Researcher: The target is a bacterial STAS domain-containing protein: MGGGRKFQACIFREAQKEMNFLVERKGNFLVIIYNSEFIADDTSEIKRSVYDNFDVKEVILDISGVKLVSTPSLGALLSIHKHCIQYDKKLTLVGLSPYIKEIFALTKLVRVFNIKESVEEVLNEAKNESIDSESKKS

The starting binder is a nanobody, numbered sequentially along its chain: QVQLVESGGGLVQPRGSLRLSCAASGFISLFFEVSWYRQAPGKEREMVSTINFLRNSTNYSDSVKGRFTISRDNAKNTVYLHMNSLKPEDTAVYYCNAKRGSLNPWGQGTQVTVSS

Predicted complex (target, then binder):
Amino acid sequence: MGGGRKFQACIFREAQKEMNFLVERKGNFLVIIYNSEFIADDTSEIKRSVYDNFDVKEVILDISGVKLVSTPSLGALLSIHKHCIQYDKKLTLVGLSPYIKEIFALTKLVRVFNIKESVEEVLNEAKNESIDSESKKS
Amino acid sequence: QVQLVESGGGLVQPRGSLRLSCAASGFISLFFEVSWYRQAPGKEREMVSTINFLRNSTNYSDSVKGRFTISRDNAKNTVYLHMNSLKPEDTAVYYCNAKRGSLNPWGQGTQVTVSS
Repeated sequence: MGGGRKFQACIFREAQKEMNFLVERKGNFLVIIYNSEFIADDTSEIKRSVYDNFDVKEVILDISGVKLVSTPSLGALLSIHKHCIQYDKKLTLVGLSPYIKEIFALTKLVRVFNIKESVEEVLNEAKNESIDSESKKS
Repeated sequence: QVQLVESGGGLVQPRGSLRLSCAASGFISLFFEVSWYRQAPGKEREMVSTINFLRNSTNYSDSVKGRFTISRDNAKNTVYLHMNSLKPEDTAVYYCNAKRGSLNPWGQGTQVTVSS
């Protein structure tokens, strides 16, 4: 007669999985802030977030917490990039450490990605571009 | 870049209450974690309370647990420290700190003085 105890064990398996990134909408941008020193295995959740925000055409991925990249890490970033292209979204990477910037140079990934320094830089540039466009119309 | 500005400090009687505010020039919701620290004269800066935005969890030092509450208001772009049952030993400059990857800004602090 152990049925009740088995039910409790099943409930414990549903413990909440912690997310490794924040997702926020800021104007015309979907901002994704990655919270891990290594990126490889959670690209499906990032891609789902990008898809679920279908109306947003600009995506910022902040990897300033990432310290190490490997071949799977580069593959993960390329996979996110391809996902954005598939849905006509512009991806901007921000927060690359000097070490990661060197790896991107050596692997020629600087040619693939739009790279900026920070979330704030991208958001401020978009704000200034919007103001300039309105001024030119008048 | 992102700047933090604390406010709400002042002089208060023992067992009184204050609410401190930490406002960000950018978006506070883009930080993983916001913490309150304090530093009394002649002492080292110590953690008071932390709110983690990924885990939606809070933590408190033993000296303030049960008396202080940290909370956030994303619409106002602000994190609060609600301080109740204040004691003279709570007298300090209170600092806000936030963390997001390589960003780790500090505010300039707000003075809290609990009269004896």

Modeller: All structures and outcomes here are computed predictions, with no binding measurements behind them.

Researcher: Ser29, in the binder's CDR1 loop, hydrogen-bonds to the target's Lys26. Does Ser29Asp make the binder stickier?

Modeller: Yes, it is predicted to be stickier, and it becomes the running best. Asp29 forms a salt bridge with Lys26, which apparently outweighs having the target's negatively charged Glu24 nearby.

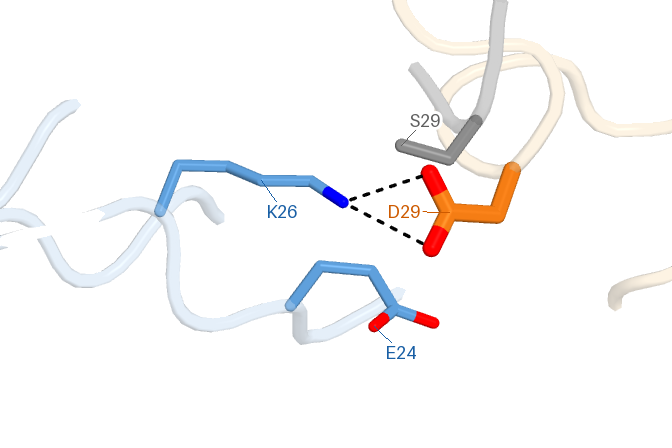
Ser29Asp beside the target's Glu24 and Lys26, with the old side chain gray, the new one orange and target residues blue. Here and below, any dashes link polar atoms that lie close in one sampled model; some don't hold up in repeat predictions, and the text doesn't count them.

Researcher: What happens to binding when that salt-bridging aspartate is changed by Asp29Lys?

Modeller: Binding probably deteriorates sharply, and the model finds no reliable pose. Lysine might suit the target's Glu24, but it removes the salt bridge and would put a positive charge beside Lys26. That suggests Lys26 is the partner that matters more.

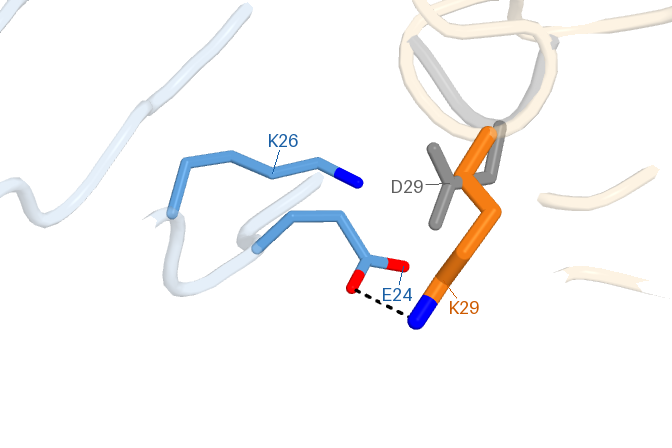
Asp29Lys with the target's Glu24 and Lys26.

Researcher: The binder's Leu54, in CDR2, rests against the target's Phe21, Leu22 and Asn35. Would you expect Leu54Tyr to help engagement?

Modeller: No, it should hinder it. Tyr54 keeps Phe21 and reaches Asn20, but loses Leu22 and Asn35. A flat ring seems to fit this spot less well than branched leucine.

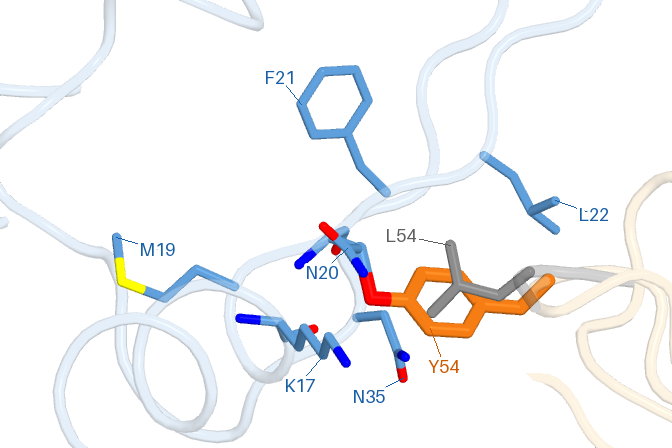
Leu54Tyr near the target's Asn20, Phe21, Leu22 and Asn35.

Researcher: In CDR1, Phe27 lies against the target's Lys26 and Leu123, while Asp29 pairs with Lys26. Does the binder bind better with Phe27Leu and Asp29Ala?

Modeller: No, the prediction is far worse, with no dependable placement. A smaller side chain at 27 and the loss of charge at 29 could both loosen the hold around Lys26, but their effects can't be separated.

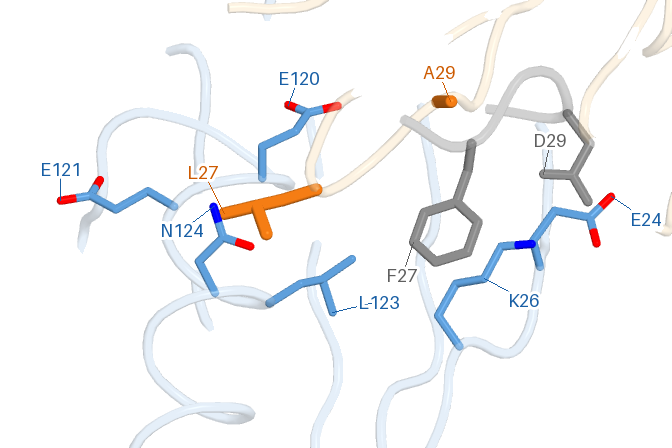
Phe27Leu and Asp29Ala overlaid on the earlier pose, near the target's Glu24, Lys26 and Leu123.

Researcher: Leu30, also in CDR1, contacts Glu24, Lys26, Val31 and Ile33 on the target's strands. Is Leu30Val harmful or helpful to the complex?

Modeller: Very harmful in the model, which no longer settles on a pose. Valine is still hydrophobic, but it is shorter and branches nearer the backbone, so it may not reach across this patch.

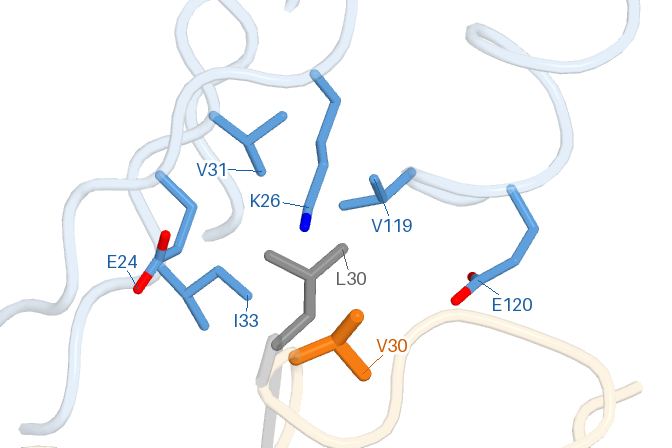
Leu30Val overlaid on the earlier pose, among the target's Glu24, Lys26, Val31 and Ile33.

Researcher: Leu30 covers that patch, and Ser102 in CDR3 only grazes the target's Ser64. Do Leu30Asn and Ser102Thr make the binder stickier?

Modeller: No, it is predicted to be much less sticky, and its position becomes uncertain. Asparagine is close to leucine in size but polar, plausibly a poor match for the target's Val31 and Ile33. Thr102 may also contribute.

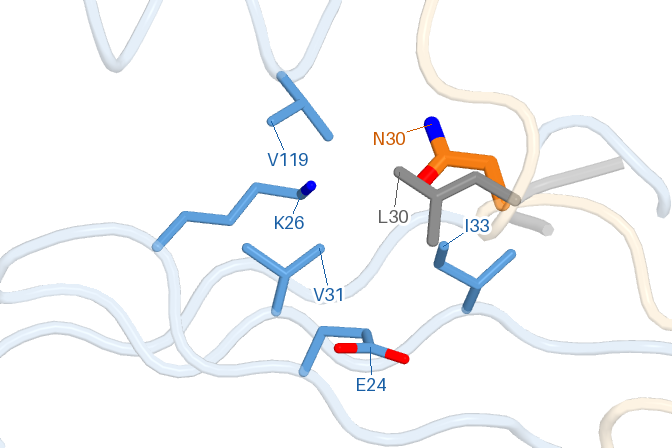
Leu30Asn with the target's Glu24, Lys26, Val31 and Ile33.

Researcher: Phe31 in CDR1 brushes the target's Leu22. Arg100 in CDR3 leans on the target's Ile33 and forms a salt bridge with Glu120. What happens with Phe31Tyr and Arg100Asn?

Modeller: Binding probably deteriorates a great deal, and no convincing complex emerges. Asparagine lacks arginine's reach and charge, which makes it the likelier cause, though the added hydroxyl at 31 can't be excluded.

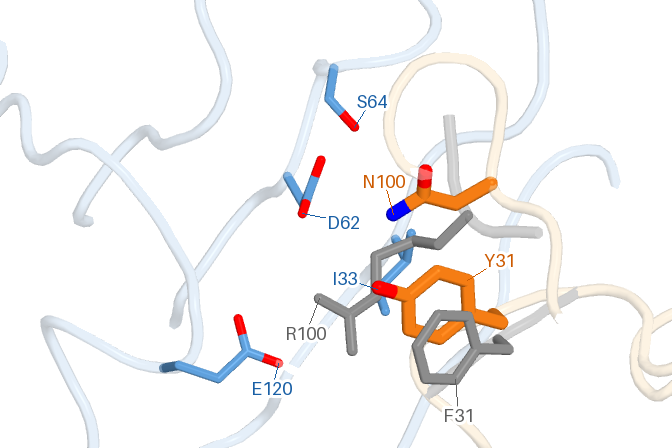
Arg100Asn and Phe31Tyr overlaid on the earlier pose, with the target's Ile33, Asp62, Ser64 and Glu120.

Researcher: Asn56 in CDR2 has only a glancing contact with the target's Gln16. Would you expect Asn56Ile to help?

Modeller: No, it should hinder engagement. Ile56 makes no consistent target contact. Elsewhere, the binder's Arg100 gains a salt bridge with Asp62, and its Phe32 loses contact with Tyr34. These mixed shifts don't clearly explain the decline.

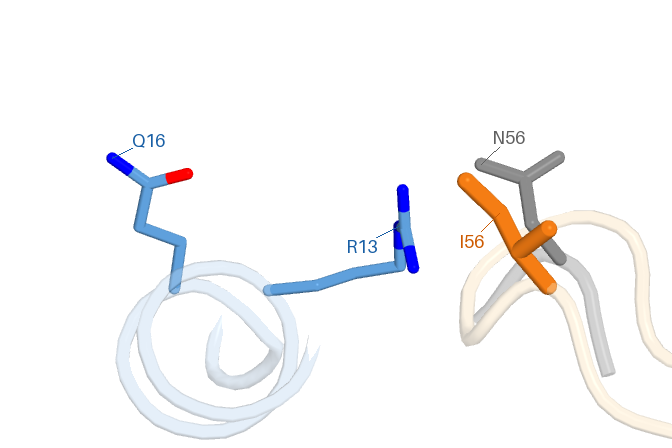
Asn56Ile near the target's Arg13 and Gln16.

Researcher: Back to Leu30, which sits on the target's Glu24, Lys26, Val31 and Ile33. Does the binder bind better with Leu30Tyr?

Modeller: No, it is computed to be far worse, without a trustworthy pose. The ring may be too bulky. Since valine also does badly, this site seems to depend on shape as well as hydrophobicity.

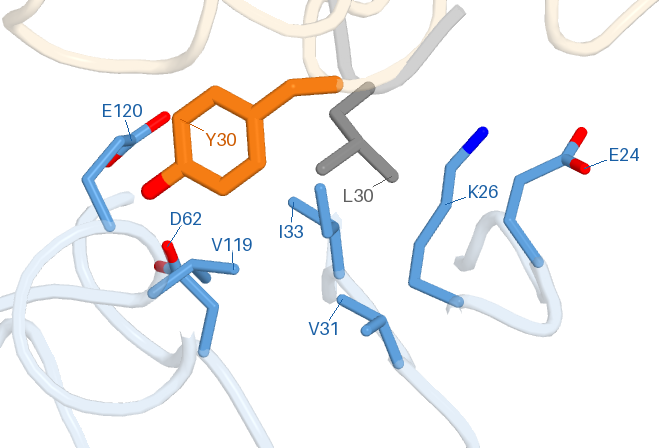
Leu30Tyr overlaid on the earlier pose, with the target's Glu24, Lys26, Val31 and Ile33.

Researcher: Asp29 pairs with the target's Lys26, and Arg55 in CDR2 hydrogen-bonds to the target's Met19 backbone. Are Asp29Asn and Arg55His together harmful or helpful?

Modeller: Harmful, according to the prediction. Asn29 lies against Glu24 and hydrogen-bonds to both it and Lys26, while His55 touches the target's Glu18. The like-charge pairing is gone, but so are the salt bridge and the backbone bond. Either loss could account for the result.

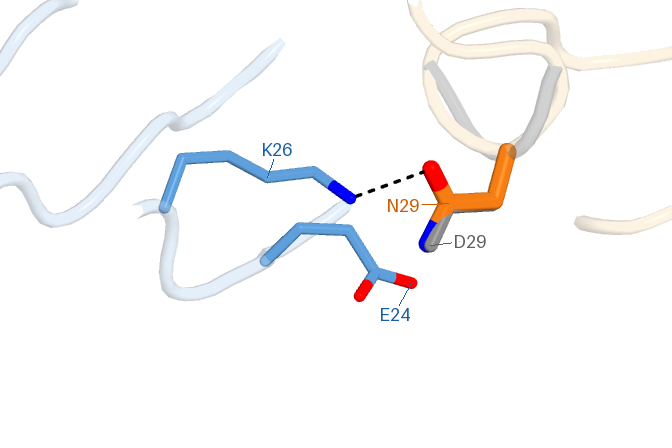
Asp29Asn with the target's Glu24 and Lys26.

Researcher: Leu30 and Arg100 both touch the target's Ile33, and Arg100 also pairs with Glu120. Do Leu30Tyr and Arg100Asn make the binder stickier?

Modeller: No, far less sticky in the model, with no well-defined pose. Leu30Tyr already has that effect alone, so this variant says little about position 100, except that asparagine offers no rescue.

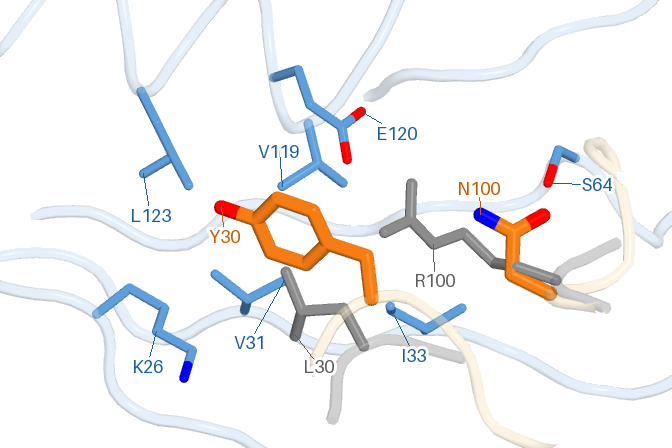
Leu30Tyr and Arg100Asn overlaid on the earlier pose, near the target's Val31, Ile33 and Glu120.

Researcher: Phe27 contacts the target's Leu123 and shares Lys26 with Asp29. What happens to binding with Phe27Val and Asp29Lys?

Modeller: It probably deteriorates severely, and the binder can't be placed with confidence. The charge reversal is enough by itself. Valine would offer Leu123 less surface, but any added cost is hidden.

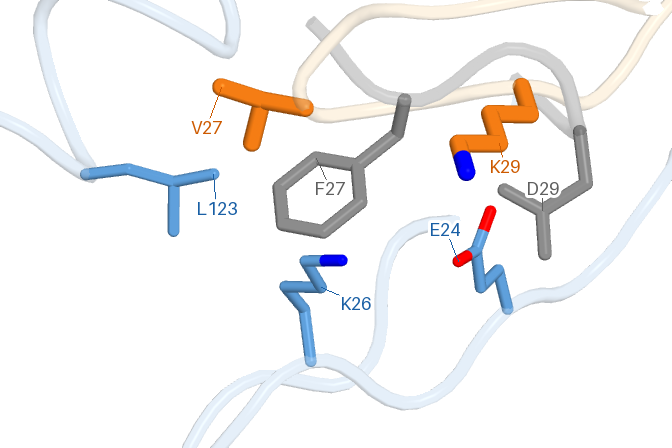
Phe27Val and Asp29Lys with the target's Glu24, Lys26 and Leu123.

Researcher: With Leu30 on the target's strands and Ser102 just reaching its Ser64, would you expect Leu30Val and Ser102Asp to help?

Modeller: No, they should hinder engagement greatly, and the pose is again unreliable. This matches Leu30Val alone, so the shorter side chain is a sufficient explanation. The effect of Asp102 remains unknown.

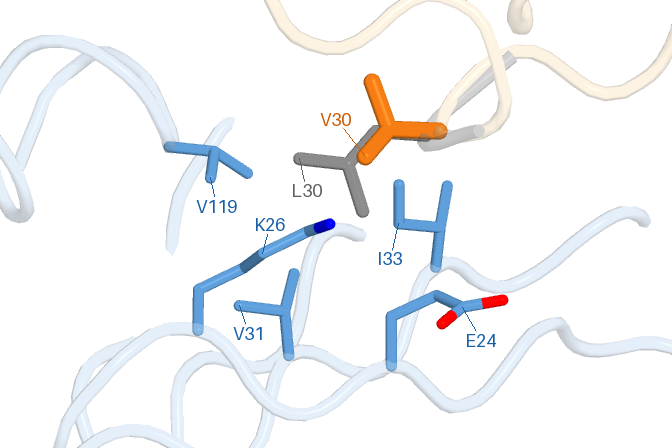
Leu30Val overlaid on the earlier pose, beside the target's Glu24, Lys26, Val31 and Ile33.

Researcher: Phe32 in CDR1 spans the target's Leu22, Ile33, Tyr34 and Asn35, while Arg100 contacts Ile33 and Glu120. Does the binder bind better with Phe32Val and Arg100Leu?

Modeller: No, the predicted binding is much worse, with no clear binding position. Leucine can't form the salt bridge, and valine has much less surface than phenylalanine. Either or both could be responsible.

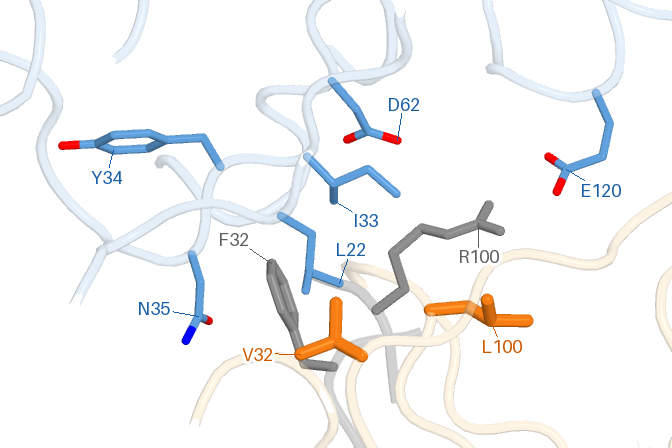
Phe32Val and Arg100Leu overlaid on the earlier pose, with the target's Leu22, Ile33, Tyr34, Asn35 and Glu120.

Researcher: Phe32 covers those same four target residues, and Gly101 in CDR3 sits lightly against the target's Ser64 and Gly65. Are Phe32Ile and Gly101Asn harmful or helpful?

Modeller: Helpful in the prediction, and this variant becomes the running best. Ile32 keeps only Leu22 and Asn35. Asn101 settles against Ser64 and Gly65, and hydrogen-bonds to Ser64 and the Tyr34 backbone. An amide can supply bonds that glycine, with no side chain, cannot, which may explain the gain. Neither change appears alone, so the credit belongs to the pair.

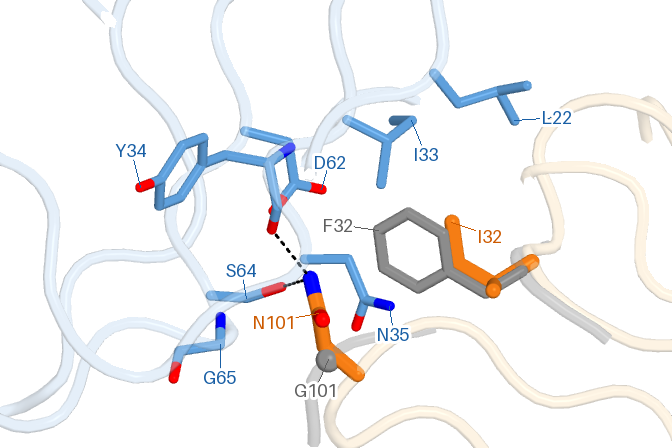
Phe32Ile and Gly101Asn with the target's Leu22, Tyr34, Asn35, Ser64 and Gly65.

Researcher: Ile32 and Leu54 both touch the target's Leu22 and Asn35, and Leu54 also meets Phe21. Do Ile32Thr and Leu54Phe make the binder stickier?

Modeller: No, it is expected to be far less sticky. Thr32 only skims Leu22 and Asn35. Phe54 contacts the target from Met19 to Leu22 but leaves Asn35, and the binder's Arg55 loses its bond to the Met19 backbone. Smaller, polar threonine may pack poorly, and the ring may shift CDR2, but their shares are unresolved.

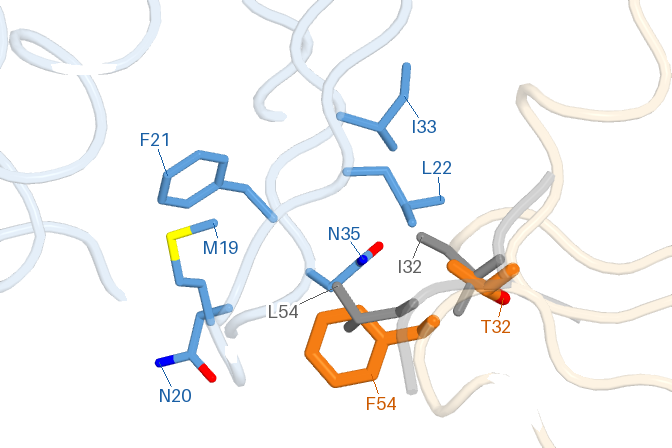
Leu54Phe and Ile32Thr near the target's Met19, Asn20, Phe21, Leu22 and Asn35.

Researcher: Which design comes out best overall?

Modeller: The one carrying Ser29Asp, Phe32Ile and Gly101Asn. It is predicted to bind far better than the start, with a confidently modelled interface: QVQLVESGGGLVQPRGSLRLSCAASGFIDLFIEVSWYRQAPGKEREMVSTINFLRNSTNYSDSVKGRFTISRDNAKNTVYLHMNSLKPEDTAVYYCNAKRNSLNPWGQGTQVTVSS

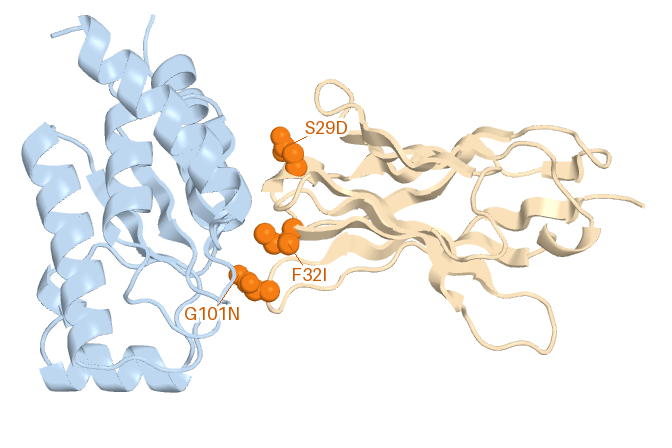
The whole final complex, with the target pale blue, the binder pale orange and side chains that differ from the start as orange spheres.

Researcher: What does this target want from a binder?

Modeller: In CDR1, the predictions favor aspartate at 29 for the target's Lys26, and leucine at 30 for the patch around Val31 and Ile33. In CDR2, they favor leucine at 54 against Phe21, Leu22 and Asn35. Isoleucine at 32, facing Leu22, is favored together with asparagine at 101, which bonds to Ser64 and the Tyr34 backbone.

The best design also keeps Phe27 on the target's Lys26 and Leu123, Arg55 at the Met19 backbone, and Arg100 on Ile33 and Glu120, though none of these is changed alone. Its framework Val2 also touches Glu120.

The predictions argue against lysine at 29, a shorter or bulkier side chain at 30, tyrosine at 54 and isoleucine at 56. More tentatively, they disfavor a polar residue at 30 or 32, phenylalanine at 54, and giving up the positive charge at 100.